Interviewer: The binder covers a patch of strands and adjoining loops on a PLAT domain-containing protein from Bacteroidota.

The target sequence is: MKTIQILLALSLMMIAQACETEIPETDVDPPTFSIKITGDGFNETFDQDTDFDSFELNLREGSEYTFLISGGDTGGLKRFEVYFAPDHIQMNPNLSGNWVHTSLSTLTDMLYWTGNASSPLTGTLLNGTFVAEGDSVSSPITFYLTDYGGSEGSSNVTSASLNVYSGDHATEIKYF

The starting minibinder, 76 residues long, is: MSEEEKERVFAELFDRFAREAKKAFEESKTLKELKEKARVLILEYLERLPAIMDAEKAVEFLAEQFEYYQEEFEER

Predicted complex (target, then binder):
Amino acid sequence: MKTIQILLALSLMMIAQACETEIPETDVDPPTFSIKITGDGFNETFDQDTDFDSFELNLREGSEYTFLISGGDTGGLKRFEVYFAPDHIQMNPNLSGNWVHTSLSTLTDMLYWTGNASSPLTGTLLNGTFVAEGDSVSSPITFYLTDYGGSEGSSNVTSASLNVYSGDHATEIKYF
Amino acid sequence: MSEEEKERVFAELFDRFAREAKKAFEESKTLKELKEKARVLILEYLERLPAIMDAEKAVEFLAEQFEYYQEEFEER
Repeated sequence: MKTIQILLALSLMMIAQACETEIPETDVDPPTFSIKITGDGFNETFDQDTDFDSFELNLREGSEYTFLISGGDTGGLKRFEVYFAPDHIQMNPNLSGNWVHTSLSTLTDMLYWTGNASSPLTGTLLNGTFVAEGDSVSSPITFYLTDYGGSEGSSNVTSASLNVYSGDHATEIKYF
Repeated sequence: MSEEEKERVFAELFDRFAREAKKAFEESKTLKELKEKARVLILEYLERLPAIMDAEKAVEFLAEQFEYYQEEFEER
């Protein structure tokens, strides 16, 4: 492997790692997130600036998708929650670090990550796979993130919902 | 926000949620339709409740309201 490929790989690994920070006195910038979904010839990334109300994501029933989610906040990420319908989205996350998968109800499971105010991190990553189950099934995947809001402020919140629909069709974004 | 104000906001939001949840149950023809409406409604209220309670607890609490409707629907 040539030197430039090694440096690029090290740079990507450093970018993927959360940085430890100190909670600033003020922080009014809300957290950010992204999700990359790959599978069935589809490859797209969505983030907090995506107009989720303008489309739904059509998934091919029975298909397996790979996901990579990230969350971040320069003032320190406090919590990252991902809600999903377990009977529609058969989630198989590669749980590591402080990521946990739990069931909240028959309607909703949650993946979550919790920061440490004594040693705050600016971000976190989670990858894995999921299988889209069922024909003509609709549910949201909901992202919910909070920061510390600075040592003297209140937590800022970012939330968004990716509406997914599964059926006998190609994986595609269906705009309204 | 004071504790009294949080309680008043919660009571108002939950009362509206309960009415909309009952409407969703009454308008649904299948369990699948009920579940889809339930998830949408819970998401709508998730944006408001974290100001007065933990988001995880809010989702769990709101979803519990629909568990009774799901059981009733399955017993039809």

What does that surface offer?

Designer: It mixes nonpolar and aromatic side chains, such as Y83, L104, L107, P140 and Y144, with serines, threonines and the acidic D87. The binder lays its second and third helices across them. All structures and outcomes here are computed, and would need experiments to confirm them.

Interviewer: What does V40S+E47M do in the binder's second helix?

Designer: That design is inferior by the score, so the starting sequence remains the template, the best design so far and the one each substitution is made on. V40 has no stable contact, and E47 only grazes target S159. The variant cannot be placed reliably, and those sparse contacts do not explain why.

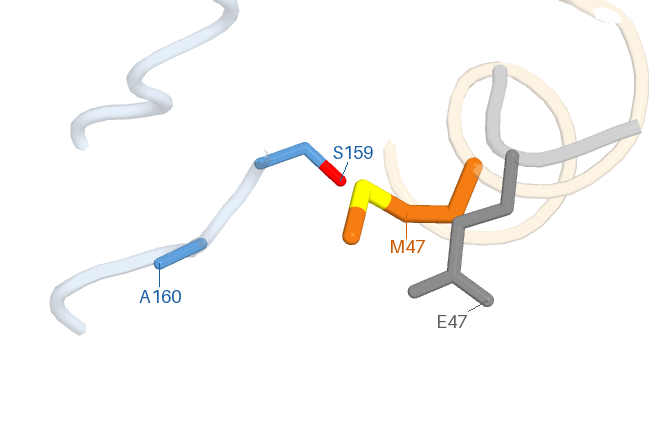
E47M is shown near target S159 and A160, with the old side chain gray, the new one orange and target residues blue. These views use one predicted model apiece and draw its polar contacts as dashes; some don't hold up in repeat predictions, and the text doesn't count them.

Interviewer: What about E36N+V40S?

Designer: It is far more likely to bind, by the model, and becomes the template. E36 hydrogen-bonds to the backbone of target S138, whereas N36 bonds to the backbones of both S136 and S138 and rests against V137 and S138. An amide can both donate and accept hydrogen bonds, which plausibly suits exposed strand backbone. Binder R39 also gains a bond to the S138 backbone, while K32 loses its bond to S136. S40 merely brushes target P140, but the two substitutions share the credit.

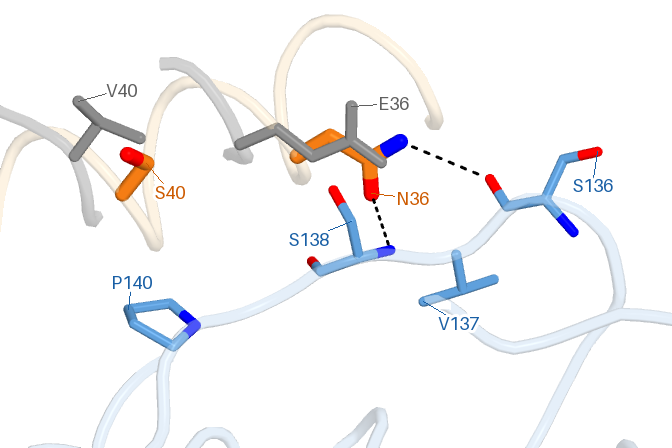
E36N+V40S is shown with target S136, V137, S138 and P140.

Interviewer: How does P50A fare, at the end of that helix?

Designer: It is superior by the score and is carried forward. Proline scarcely reaches target Y144, while alanine sits against it. Alanine also suits a helix better, which may help this end settle onto the ring.

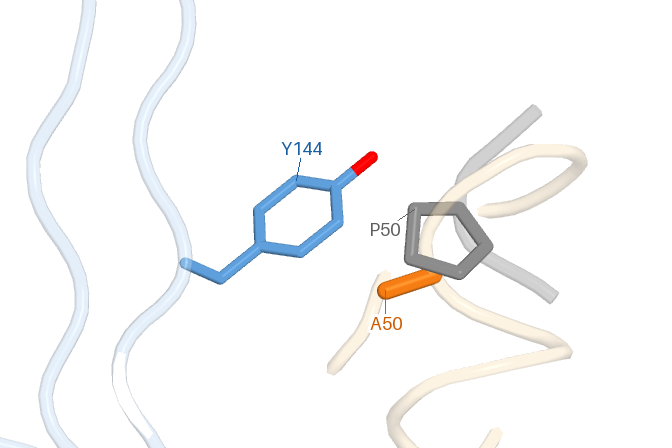
P50A is shown beside target Y144.

Interviewer: And R39Y, midway along the helix?

Designer: The substitution is predicted to be severely damaging, so R39 stays. Arginine forms a salt bridge with target D87 and a hydrogen bond to the S138 backbone. Tyrosine keeps the packing against target A85 and S139 and adds L107, but makes neither polar link. Extra packing apparently cannot replace them.

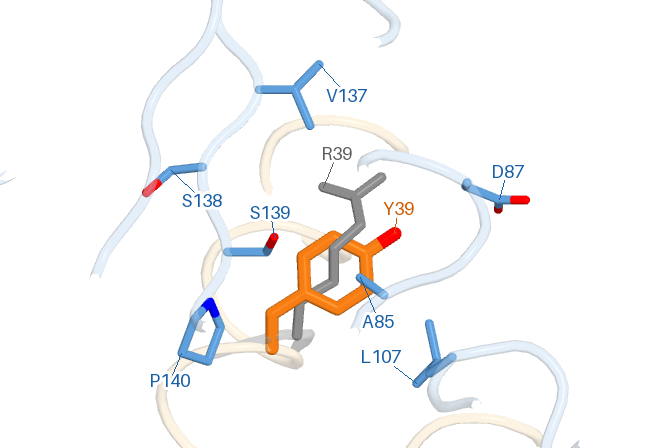
R39Y is shown among target A85, D87, L107, S138 and S139.

Interviewer: What happens with A63V in the third helix?

Designer: By the model, this design is less likely to bind, and it is dropped. Valine turns a faint touch on target S105 into real packing, but binder A50 loses target Y144. A side chain that branches so close to the backbone may shift how the helices sit.

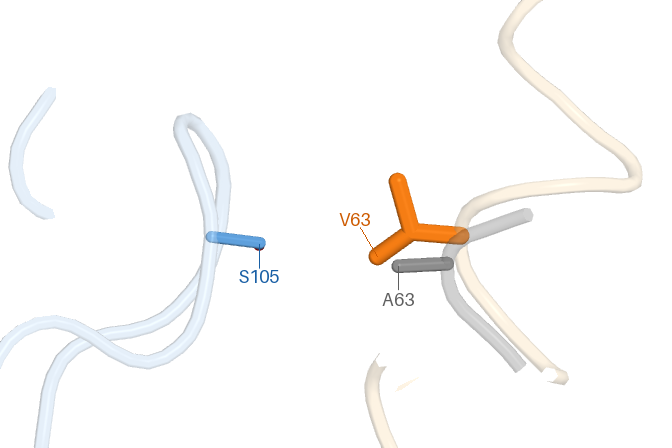
A63V is shown next to target S105.

Interviewer: What comes of K35A, in the second helix?

Designer: It is far inferior by the score, and the template keeps its lysine. K35 makes only marginal contact with target D87, yet the alanine variant has no dependable placement. Positive charge near that aspartate may matter more than the direct contact suggests.

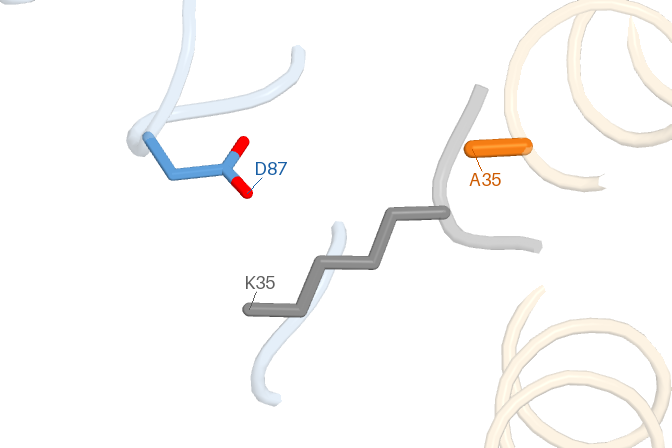
K35A is shown with target D87.

Interviewer: How about E47R+E56Q+Q70H?

Designer: The set is predicted to be tolerated, with no clear gain, so the template stands. E47 lies against target T142 and hydrogen-bonds to S161, while R47 only skims S159 and S161. Q56 keeps the contact with target L104, and H70 gives up a slight one with L107. A new hydrogen bond from binder E67 to target T106 may offset the losses.

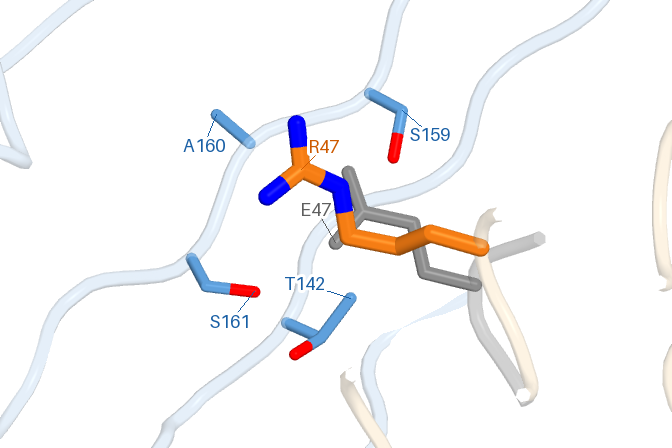
E47R is shown near target T142, S159 and S161.

Interviewer: What does L43A do in the second helix?

Designer: It is predicted to be highly advantageous and joins the template. Leucine contacts target Y83 and P140, and alanine retains only P140. Elsewhere, binder A55 gains target Y144 and the backbone of binder E56 bonds to Y83, although binder I42 loses L107 and E47 loses its bond to S161. The smaller side chain probably lets the helices seat differently, so a residue in contact can still be too bulky.

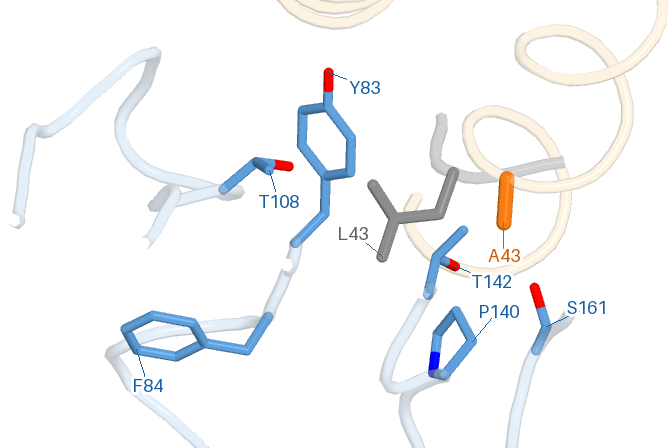
L43A is shown among target Y83, T108, P140 and T142.

Interviewer: And V59D+A63M+F66Y, all in the third helix?

Designer: This design is superior by the score, and all three are carried forward. V59 rests against target Y83, L104 and T108; D59 keeps L104 and hydrogen-bonds to S105 and T108, whose hydroxyls are natural partners for a carboxylate. M63 reaches target S105 and L107, where alanine hardly met S105, and Y66 lies on L107 as phenylalanine did. Binder L46 gains target T108, A55 moves from Y144 to Y83 and M110, and E56 loses a salt bridge to R79. No single substitution can be credited.

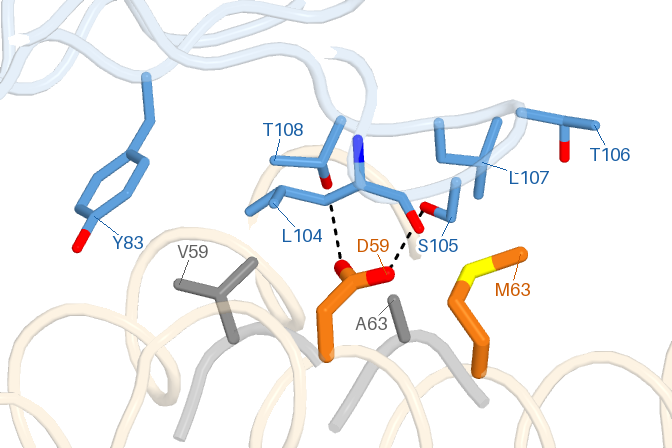
V59D+A63M is shown with target Y83, L104, S105, L107 and T108.

Interviewer: What is the result of E44I?

Designer: The design is less likely to bind, by the model, so E44 stays. Neither side chain at this second-helix position holds a contact with the target, yet binder L46 loses target T108 and A55 loses M110. The effect seems indirect, and its cause is unclear.

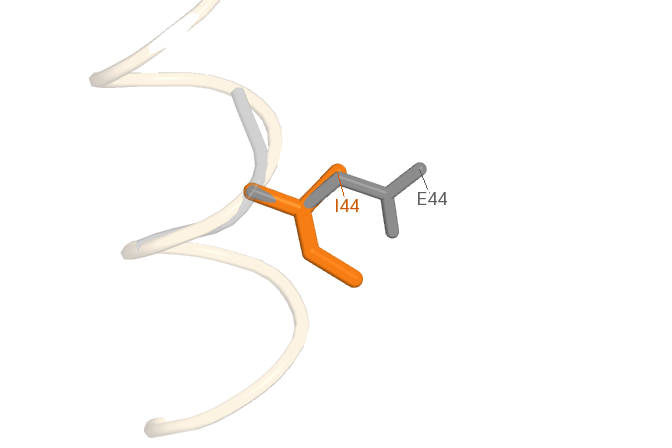
E44I is shown with no target residue close enough to be drawn.

Interviewer: What about R39E+A51P?

Designer: The pair is predicted to be very damaging and is discarded. No reliable bound arrangement emerges. A51, in the binder's loop, only grazes target Y144, while R39 pairs with target D87. Putting a negative charge beside that aspartate is the likelier cause, though this design alone cannot separate the two.

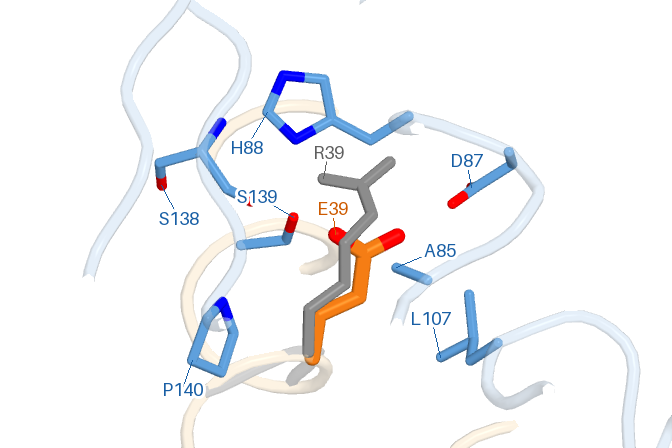
R39E is laid onto the template's pose near target A85, D87 and S138.

Interviewer: How does F25A+R39E+E47M compare with the template?

Designer: It is far inferior by the score and is not kept. Its position on the target is again uncertain. F25, in the first helix, has no lasting target contact, and E47 meets target T142 and S159. The charge reversal at position 39 is the recurring suspect, though removing a phenylalanine could also disturb the binder's fold.

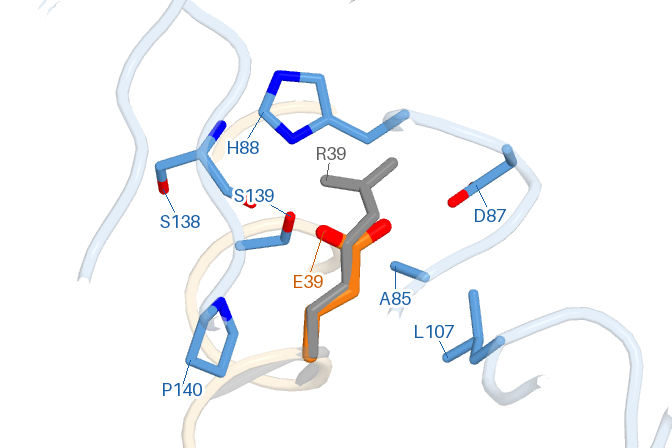
R39E is overlaid on the template's pose beside target D87, H88 and S139.

Interviewer: And E47M+A55P?

Designer: By the model, it is about as likely to bind as the template, which is retained. M47 still lies against target T142 and S159, without glutamate's hydrogen bond to S159. P55, early in the third helix, keeps target Y83 but loses M110. Binder K32 and L46 also lose packing on target S136 and T108, respectively, so these contacts appear to have some slack.

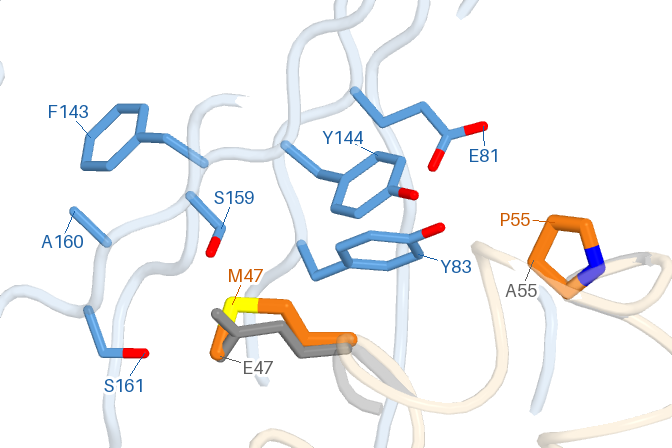
E47M+A55P is shown with target Y83, Y144, S159 and S161.

Interviewer: What does E20D+E47M+A51P give?

Designer: It is about level by the score, leaving the template unchanged. Position 20, in the first helix, has no stable target contact with either acid. M47 again preserves the packing on target T142 and S159, and P51 brushes Y144 as alanine does. The hydrogen bond from E47 looks dispensable here.

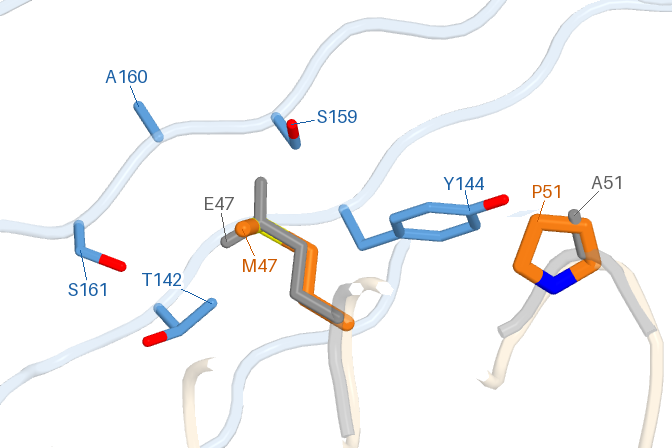
E47M+A51P is shown near target T142, Y144 and S159.

Interviewer: How does E47D+D59E fare?

Designer: This design is much less likely to bind, by the model, and is set aside. The shorter D47 keeps the bond to target S159 but loses its packing there and on T142. The longer E59 still bonds to target S105 and T108, and now presses against T108. Binder L46 loses T108, and A55 shifts from target Y83 to Y144. Both charges are preserved, so side-chain length probably matters, but either position could be responsible.

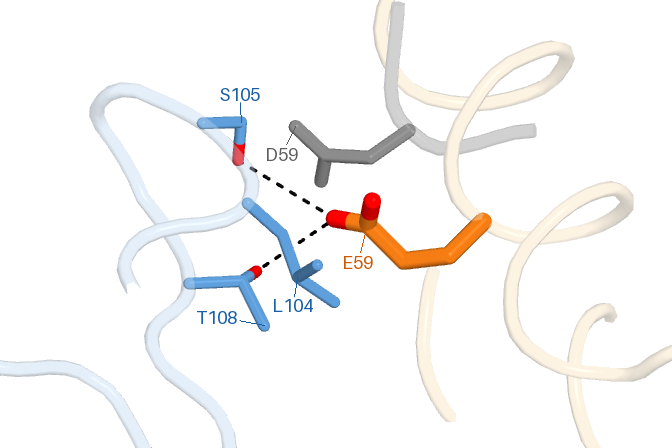
D59E is shown with target L104, S105 and T108.

Interviewer: What does R39E do alone?

Designer: It is predicted to be severely damaging, and arginine stays. The model finds no trustworthy placement, so this substitution suffices to account for the earlier losses that include it. Like tyrosine, glutamate cannot supply the salt bridge to target D87, and it probably repels that residue as well.

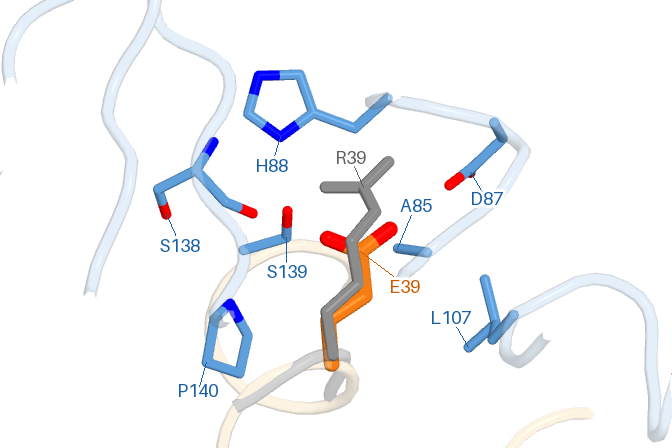
R39E is placed on the template's pose among target A85, D87, S138 and S139.

Interviewer: And A51P by itself?

Designer: It is predicted to be tolerated, without displacing the template. Either residue only skirts target Y144, and binder K32 loses its packing on target S136 at no evident cost. The loop seems able to accommodate proline's restricted backbone.

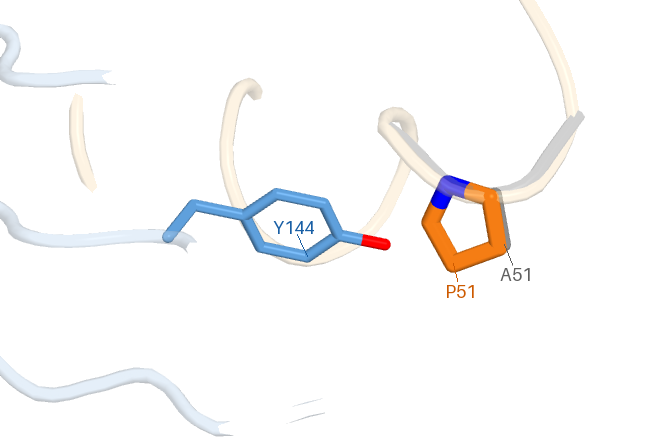
A51P is shown beside target Y144.

Interviewer: What about A51P+A55P?

Designer: The design is neither superior nor inferior by the score, so the template holds. P51 stays at the fringe of target Y144, and P55 contacts Y83 and M110 just as alanine does. Proline often fits the first turn of a helix, which may explain the tolerance at position 55.

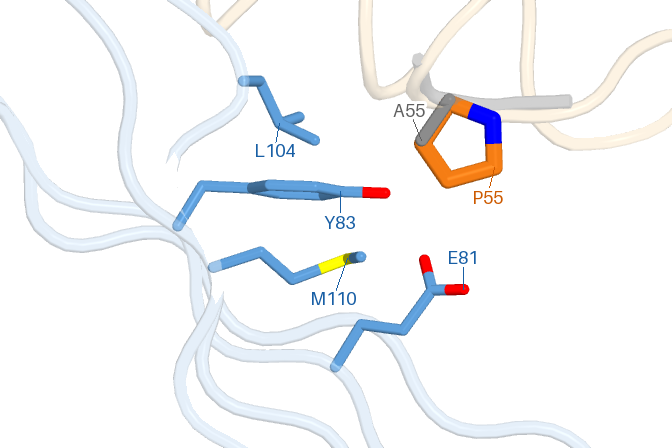
A55P is shown with target E81, Y83, L104 and M110.

Interviewer: Which design comes out best overall?

Designer: The one carrying E36N+V40S+L43A+P50A+V59D+A63M+F66Y. It is far superior to the start by the score, and its interface is predicted with confidence.

Its sequence is: MSEEEKERVFAELFDRFAREAKKAFEESKTLKELKNKARSLIAEYLERLAAIMDAEKADEFLMEQYEYYQEEFEER

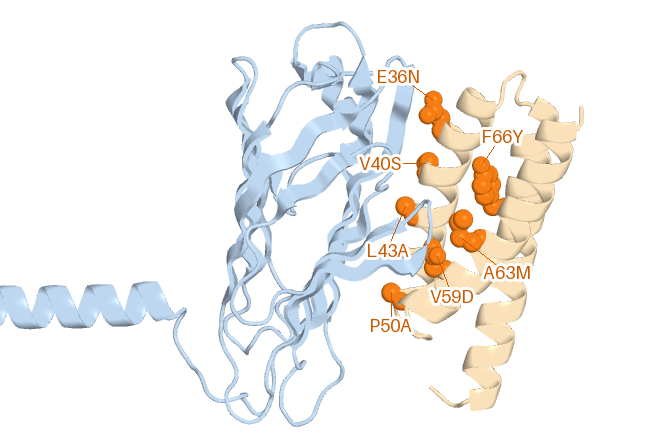
The whole final complex is shown with the target pale blue, the binder pale orange and side chains that differ from the start as orange spheres.

Interviewer: What does this target want from a binder?

Designer: The predictions favor a polar anchor on the second helix. That means arginine at 39, pairing with target D87 and bonding to the S138 backbone, with lysine kept at 35. Asparagine at 36, introduced together with serine at 40, bonds to the backbone of the same target strand. Further along they favor small side chains: alanine at 43 against target P140, and alanine at 50 against Y144.

On the third helix they favor, as a group, aspartate at 59 for target S105 and T108, with methionine at 63 and tyrosine at 66 covering L107. Binder L46 and A55 add packing on target Y83. On the best design, positions 51 and 55 accept proline and 47 accepts methionine, without predicted gain.

They argue against tyrosine or glutamate at 39, alanine at 35, leucine's bulk at 43, valine at 63, and shortening the acid at 47 while lengthening the one at 59. They also disfavor isoleucine at 44, so even a position with no stable target contact can affect predicted binding.